Q: What is the target, and how does the starting design sit on it?

A: The target is an abortive infection family protein from Clostridium estertheticum, possibly just one domain of it, and the binder is a 73-residue minibinder. All structures and outcomes here are computed, with no affinity measured.

Target: MGQGYVTEEWNKSLLRRGTDPKGAIKMSRTLLETTCKYILDKLQVKYKDDEDLPALYNITSKQLNLSPSQEEIIKQILGGCFSIVQGIGSLRNRISDAHGQGIDKTNPYERHAMLTVNAAGTLATFLLQTFEESKI

Starting binder: SKEIEEAKKLIKELREKGVTDLNELAEEFEKFLKKFGFEVSKGFLMLLAFNHKNHPEKMEDEMKSLIEVLMEQ

Backbone model:
């Protein structure tokens, strides 16, 4: 796995958001899970095959021997992802019920999926870059 | 919209200047968003900064979506 694979899968998730925003989000979560598993496999660290994403991420981040500044950056990125999910969730339910306009095809689920897919792709990129740098 | 066009302009300027420092990028995105009355978390600013550094080609669509979400609130 390299940055090219992460970028390719990220772009596939972005393309899917227009017709299937929930599917795009699931696809982007799978990308992040796959990235974590790849790193752990390379480090020969065990994990359960059915580990959920928070657990996989937690195990992976512990293995990367992050500097104090890298840990702070990761904390800020994770906080940003959760903030988007919480804020968009409270608005999405009301906006998604809008009807009768041709522009409804660009509904809030697509915008939400864009931000969530990009957050997942960004985290996958960061983890893989950090892993590749730590091999030196 | 005016905000989206200004975001595209900022993104191009940051690429042309070669700004890659994460704190500097986050500060530029914060200044831009505050100019239009938007505040986002520090963590999201760092996410924008990191994404710009590594995937600048995705930033126009990301900023458009962000601005559209923020303007609907």
């Amino acid at each position: 796995m390299g940055q090219g694979y992460v970028t390719e899968e990220w772009n596939k998730s972005l393309l899917r958001r227009g017709t299937d925003p929930k599917g795009a989000i699931k696809m982007s979560r799978t990308l992040l899970e796959t990235t974590c598993k790849y790193i752990l496999d390379k480090l020969q660290v065990k994990y359960k095959d059915d580990e959920d994403l928070p657990a996989l991420y937690n195990i992976t981040s512990k293995q990367l021997n992050l500097s104090p500044s890298q840990e702070e950056i990761i904390k800020q990125i994770l906080g940003g992802c959760f903030s988007i999910v919480q804020g968009i969730g409270s608005l999405r339910n009301r906006i998604s019920d809008a009807h009768g306009q041709g522009i409804d095809k660009t509904n809030p689920y697509e915008r939400h999926a864009m931000l969530t897919v990009n957050a997942a792709g960004t985290l996958a990129t960061f983890l893989l870059q950090t892993f590749e740098e730590s091999k030196i | 919209s005016k905000e989206i066009e200004e975001a595209k302009k900022l993104i191009k300027e940051l690429r042309e200047k070669g700004v890659t420092d994460l704190n500097e990028l986050a500060e530029e995105f914060e200044k831009f968003l505050k100019k239009f009355g938007f505040e986002v978390s520090k963590g999201f600013l760092m996410l924008l900064a990191f994404n710009h550094k590594n995937h600048p080609e995705k930033m126009e669509d990301e900023m458009k979506s962000l601005i559209e979400v923020l303007m609907e609130q």

The binder lays its third and fourth helices against helices of the target. On the third, Leu47 and Phe50 meet target Ala119, Thr122 and Phe126. The fourth runs from target Trp10 past Asn118 to Arg111, which forms salt bridges with binder Glu68 and Glu72.

Q: The first trial changes Glu6 to Asp, Lys58 to Tyr and Glu62 to Phe. Glu6 makes no steady contact, Lys58 touches target Trp10, Asn11 and Leu14, and Glu62 touches Asn118. What's the binding verdict?

A: Favorable: stronger predicted binding, so this becomes the current lead. Tyr58 keeps the lysine's partners, including a hydrogen bond to Asn11, while Phe62 spreads over target Leu115, Asn118, Ala119 and Thr122. Asp6 stays out of contact. The pose shifts, moving binder Asn51 from Trp10 to Thr122. Rings probably suit these largely nonpolar patches better than charges, though no change is isolated.

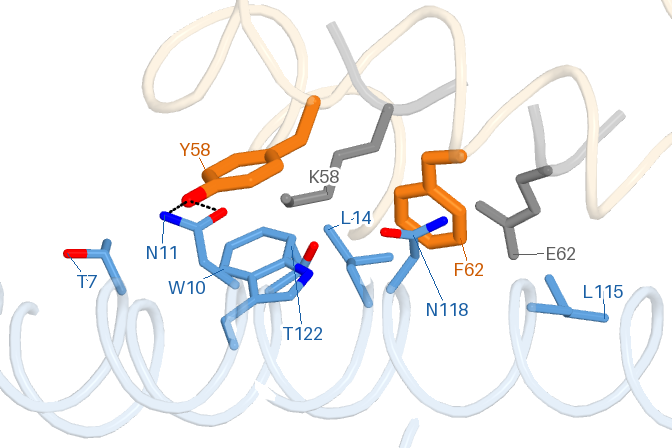
Lys58 to Tyr and Glu62 to Phe near target Trp10, Asn11, Leu115 and Asn118, with old side chains gray, new ones orange and target residues blue. Dashes in these pictures mark polar contacts in a single prediction; the description keeps to bonds found in a majority of the models.

Q: Next come Leu47 to Tyr, Tyr58 to Glu and Phe62 to Tyr. Leu47 rests on target Ala119 and Thr122, and the two rings sit as just described. Do they help, hurt or make no difference?

A: They hurt predicted binding badly, and no reliable pose emerges. The tyrosines may bury hydroxyls without partners, and Glu58 puts a charge by target Trp10, but the causes cannot be separated.

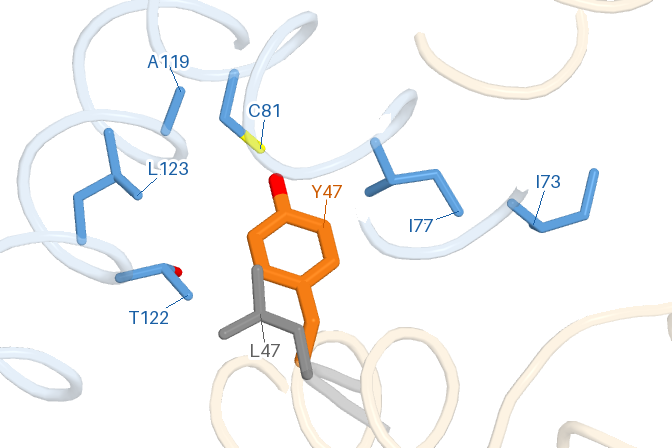
Leu47 to Tyr near target Ile73, Ala119, Thr122 and Leu123.

Q: Take Phe44 to Lys, Tyr58 to Leu, Ser65 to Gly and Glu72 to Asp. Phe44 grazes target Gln76 and Leu115, Tyr58 lies on Trp10, Ser65 meets Met114 and Leu115, and Glu72 bonds with Arg111 and His112. Does predicted binding go down?

A: Yes, sharply, and the binder's placement becomes uncertain. Leucine cannot make the tyrosine's side-chain hydrogen bond, glycine may loosen the helix, and aspartate has less reach. Any of these could contribute.

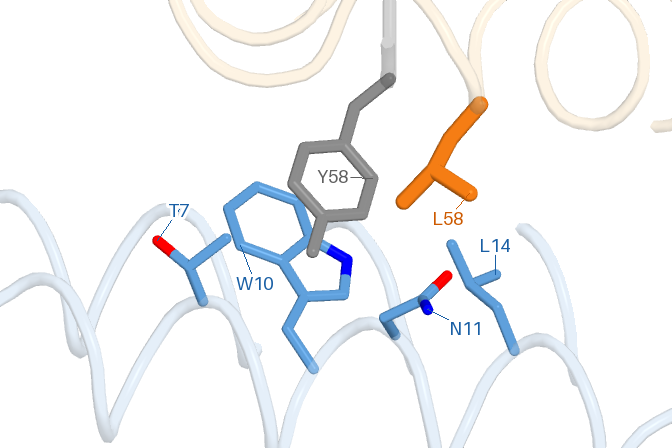
Tyr58 to Leu near target Trp10, Asn11 and Leu14.

Q: What's the verdict on Phe62 to Leu alone, where the ring covers target Leu115, Asn118, Ala119 and Thr122?

A: Very unfavorable: much weaker predicted binding, with no trustworthy pose. Leucine is also hydrophobic, so the size and flat shape of the ring probably matter here.

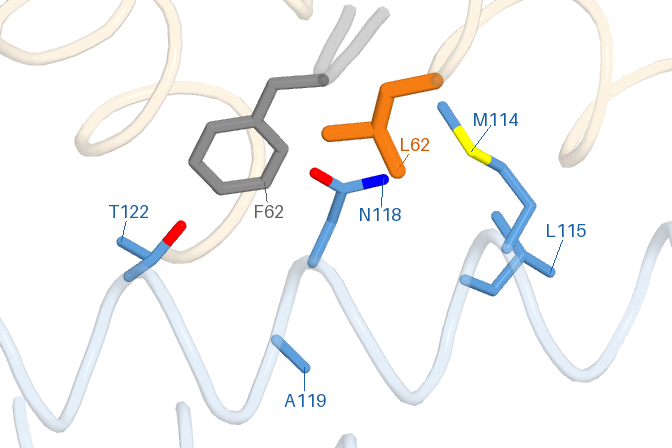
Phe62 to Leu near target Leu115, Asn118, Ala119 and Thr122.

Q: Rate His55 to Tyr, Tyr58 to Arg, Phe62 to Trp and Val69 to Phe. His55 touches target Trp10 and hydrogen-bonds to Thr125, Val69 meets His112 and Leu115, and both rings hold their usual patches.

A: The set hurts greatly in the prediction, which settles on no dependable arrangement. The larger side chains at 55, 62 and 69 may crowd the interface.

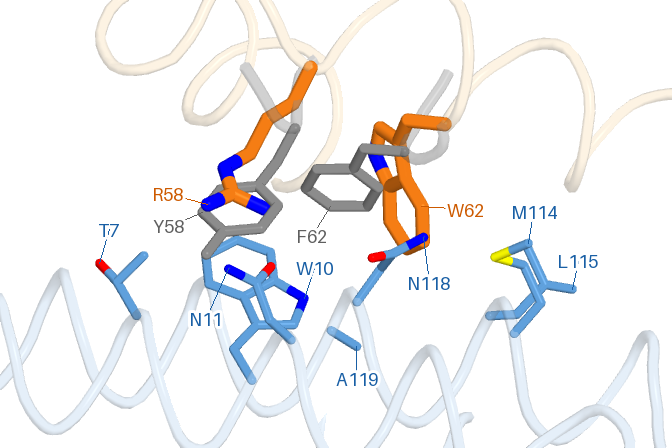
Phe62 to Trp and Tyr58 to Arg near target Trp10, Asn11, Leu115 and Asn118.

Q: Now Leu47 to Asp, Phe50 to Tyr, Phe62 to Met and Glu72 to Asn. Leu47, Phe50 and Phe62 share target Thr122, Phe50 also reaches Thr125, Phe126 and Gln129, and Glu72 pairs with Arg111. Does binding drop?

A: Yes, it is predicted to drop steeply, leaving no clear pose. A charge in place of Leu47 is plausibly costly to bury, and Asn72 cannot form a salt bridge, but neither is tested alone.

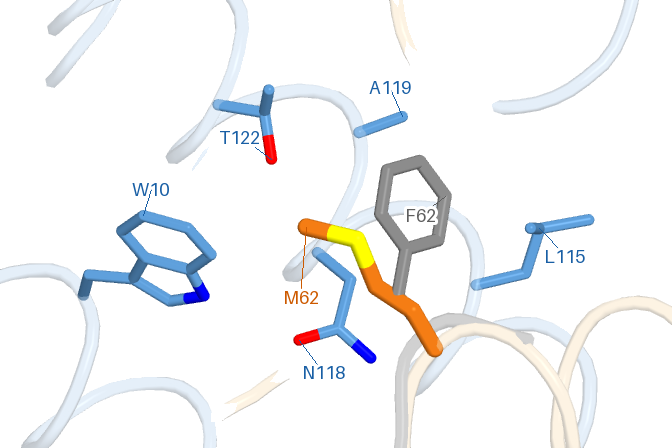
Phe62 to Met, laid onto the lead's pose, near target Leu115, Asn118 and Thr122.

Q: Leu22, on the binder's second helix, has no steady target contact. What's the verdict on Leu22 to Glu?

A: Favorable: predicted binding strengthens, and this is now the current lead. Glu22 stays off the target too, although binder Phe44 gains contact with target Ala119. The effect is presumably indirect, and the contacts do not reveal how it arises.

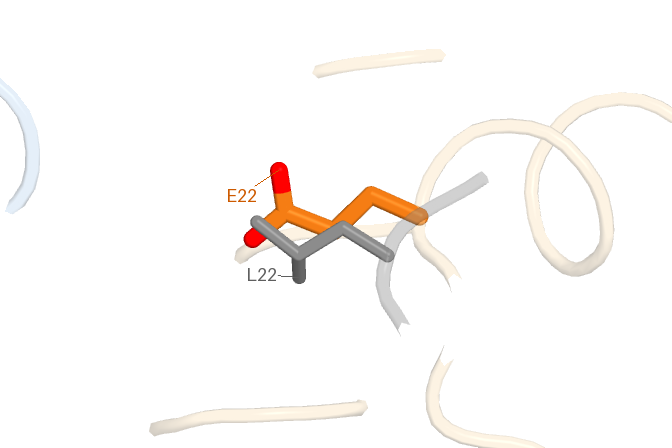
Leu22 to Glu, with no target residue near enough to draw.

Q: How do you rate Phe62 to Gly, at the patch from target Leu115 to Thr122?

A: It hurts predicted binding severely, and the binder finds no convincing position. Losing the side chain likely leaves that patch uncovered and may weaken the helix as well.

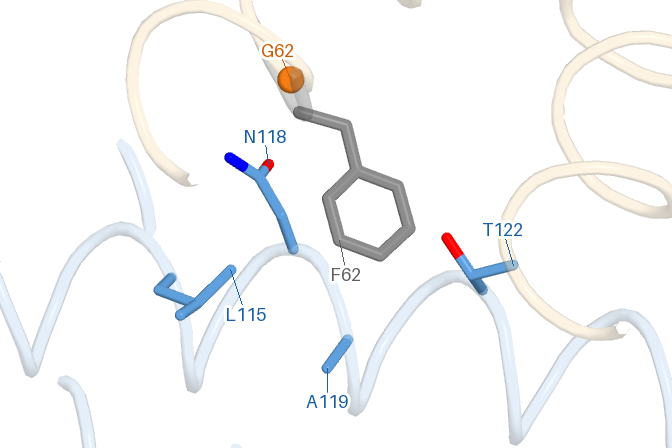
Phe62 to Gly, laid onto the lead's pose, near target Leu115, Asn118, Ala119 and Thr122.

Q: Asp61, on the fourth helix, lies against target Met114. After Asp61 to Glu, does predicted binding fall?

A: Yes, a long way. Glu61 has the same charge and still touches Met114, so the contacts leave this loss unexplained.

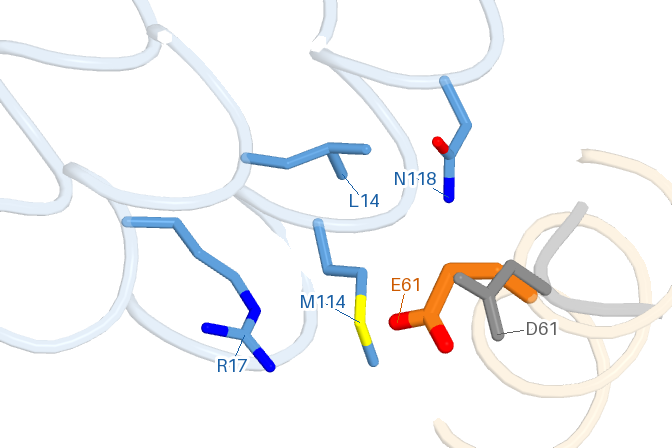
Asp61 to Glu near target Leu14, Arg17, Met114 and Asn118.

Q: Consider Ser41 to Thr, Phe44 to Trp, Leu70 to Glu and Glu72 to Gln. Ser41 hydrogen-bonds to target Gln76, Phe44 now sits among Ile73, Cys81, Ile84, Leu115 and Ala119, Leu70 touches Ile84, and Glu72 bonds with Arg111 and His112. The verdict?

A: Unfavorable: weaker predicted binding, in a shifted pose. Thr41 and Glu70 make no steady contact, Trp44 trades Ile73 and Ile84 for Ile77, and Gln72 only leans on Arg111. The lost polar bonds and altered packing may share the blame.

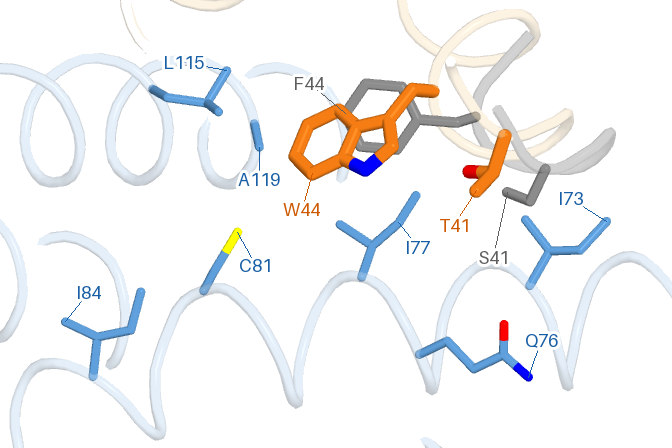
Phe44 to Trp and Ser41 to Thr near target Ile73, Gln76, Ile77 and Cys81.

Q: Rate Gly43 to Ala, Phe62 to Arg and Glu72 to Leu. Gly43 brushes target Ser69 and Ile73, Phe62 covers Leu115 and Ala119, and Glu72 pairs with Arg111.

A: They hurt heavily, and the model cannot place the binder with confidence. Putting a charge on the nonpolar patch while removing the acid beside Arg111 probably mismatches both sites.

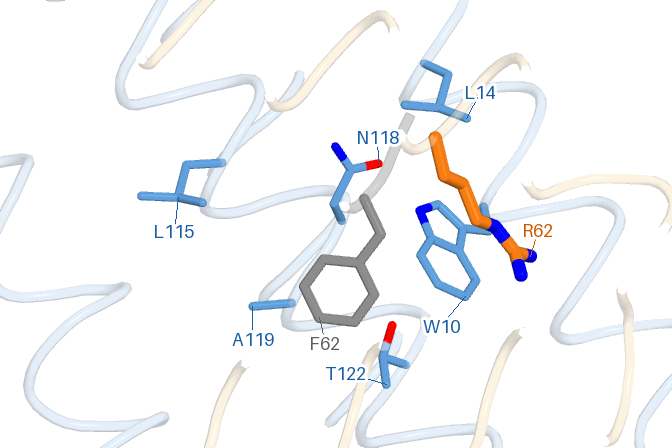
Phe62 to Arg near target Leu115, Asn118, Ala119 and Thr122.

Q: Then Phe44 to Tyr, Asn51 to Ser and His55 to Gln. Phe44 lies in its nonpolar cluster, while Asn51 and His55 hydrogen-bond to target Thr122 and Thr125 respectively. Does binding go down?

A: Yes, predicted binding is far weaker, without a reliable pose. A hydroxyl at 44 may be unwelcome among nonpolar neighbours, though the other changes could contribute.

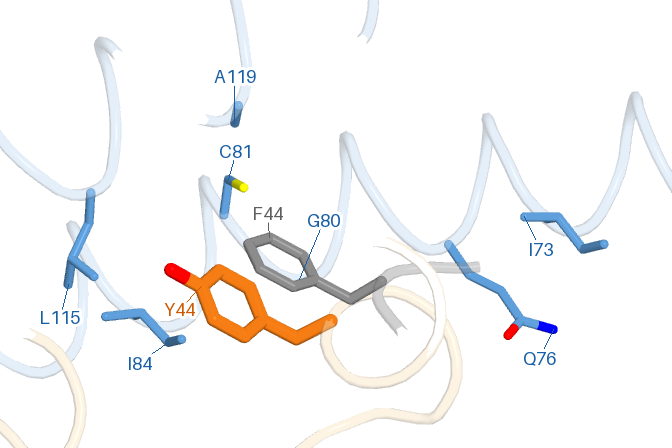
Phe44 to Tyr near target Ile73, Cys81, Ile84 and Leu115.

Q: What's the verdict on Glu27 to Lys, Asn51 to Ala, His55 to Val and Met63 to Phe? Glu27 and Met63 have no steady target contact, Asn51 bonds to target Thr122, and His55 bonds to Thr125 and touches Trp10.

A: Favorable: stronger predicted binding, making this the current lead. Ala51 only skims Thr122, Val55 rests on Trp10, and Lys27 and Phe63 stay off the target. Both hydrogen bonds are evidently dispensable in this combination. Small nonpolar residues may fit better, or the other changes may steady the fold.

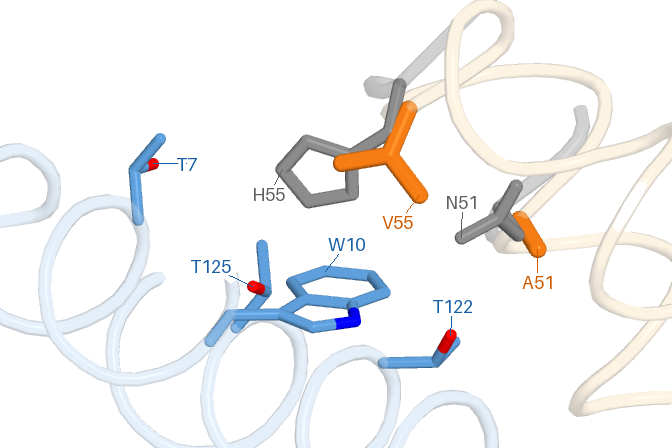
His55 to Val and Asn51 to Ala near target Trp10, Thr122 and Thr125.

Q: Rate Lys42 to Tyr, Phe44 to Ser, Phe62 to Arg and Glu72 to Thr. Lys42 grazes target Ser69, both phenylalanines touch Leu115 and Ala119, and Glu72 pairs with Arg111.

A: They hurt predicted binding greatly, and the pose is left in doubt. Removing both rings and the salt bridge likely strips away too much at once.

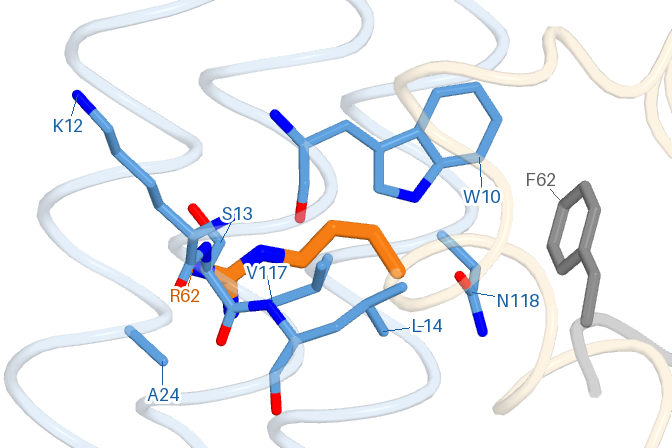
Phe62 to Arg, laid onto the lead's pose, near target Trp10, Leu14, Val117 and Asn118.

Q: Take Ser41 to Ala, Phe50 to Ile, Ala51 to Gly and Glu68 to Arg. Ser41 bonds to target Gln76, Phe50 spans Thr122 to Gln129, Ala51 skims Thr122, and Glu68 touches Arg111. Does predicted binding decline?

A: Yes, drastically, and no firm pose results. Ile50 may cover less than the ring, Ala41 lacks the hydroxyl, and Arg68 may repel Arg111.

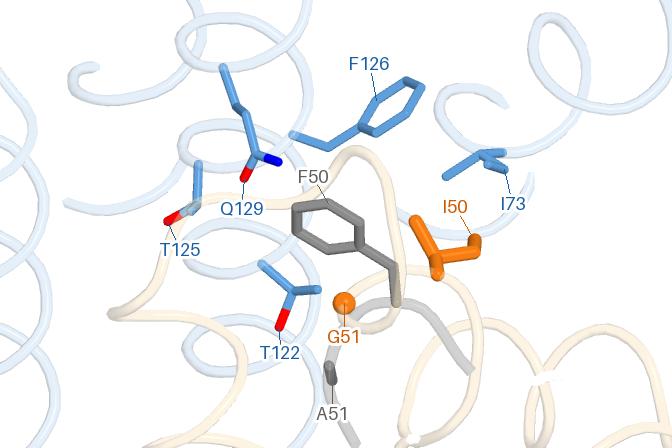
Phe50 to Ile and Ala51 to Gly, laid onto the lead's pose, near target Thr122, Thr125 and Phe126.

Q: What's the verdict on Ser41 to Ile, Phe62 to Leu, Ser65 to Lys and Glu72 to Asp? Ser41 bonds to target Gln76, Phe62 and Ser65 share Leu115, and Glu72 pairs with Arg111.

A: Very unfavorable: much weaker predicted binding and an uncertain placement. Leu62 caused a large loss by itself in an earlier lead, so it may be enough here, and the other changes cannot be judged.

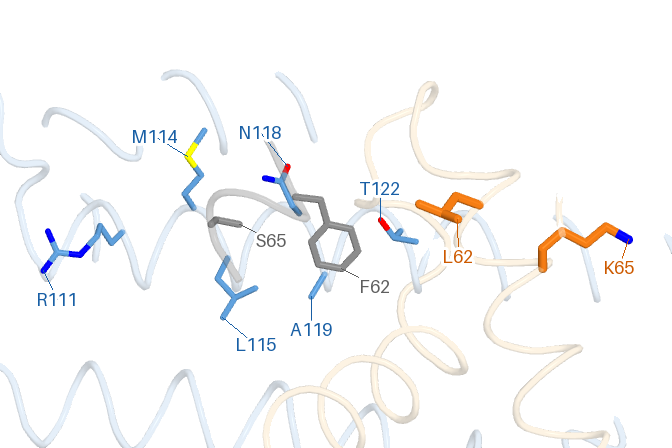
Phe62 to Leu and Ser65 to Lys, laid onto the lead's pose, near target Arg111, Met114 and Leu115.

Q: Which design is best overall?

A: The lead from the thirteenth trial, which has a confident modelled interface and is predicted to bind far better than the start. It carries Asp6, Glu22, Lys27, Ala51, Val55, Tyr58, Phe62 and Phe63.

Its sequence: SKEIEDAKKLIKELREKGVTDENELAKEFEKFLKKFGFEVSKGFLMLLAFAHKNVPEYMEDFFKSLIEVLMEQ

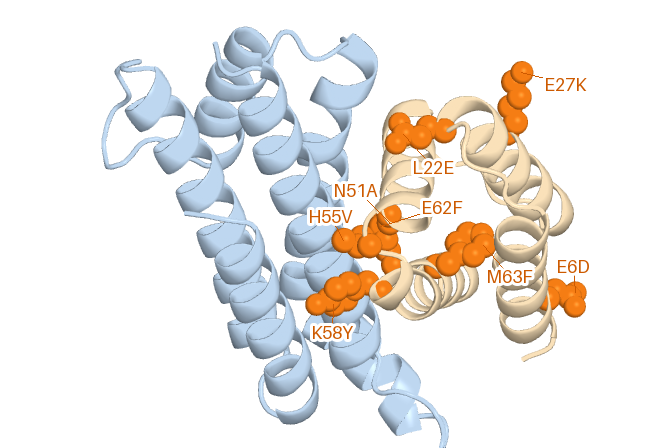
The whole final complex, with the target pale blue, the binder pale orange and side chains that differ from the start as orange spheres.

Q: So what does this target want from a binder?

A: The predictions favor nonpolar coverage of the target helix bearing Leu115, Ala119, Thr122 and Phe126. The clearest preference is for binder Phe62, since leucine and glycine each lose heavily there alone. Phe44, Leu47 and Phe50 complete that surface, with Val55 and Tyr58 against target Trp10. Around the edges, the best design has Ser41 bonding to target Gln76, Tyr58 bonding to Asn11, and acidic Glu68 and Glu72 by Arg111. Support for these other positions comes from contacts and combined changes, so it is less certain.

The predictions disfavor lengthening Asp61 to Glu, and they disfavor combinations that put charges, hydroxyls or bigger rings into the nonpolar centre or replace Glu72. Hydrogen bonds from positions 51 and 55 appear optional, and a change away from the interface, such as Leu22 to Glu, can still improve predicted binding.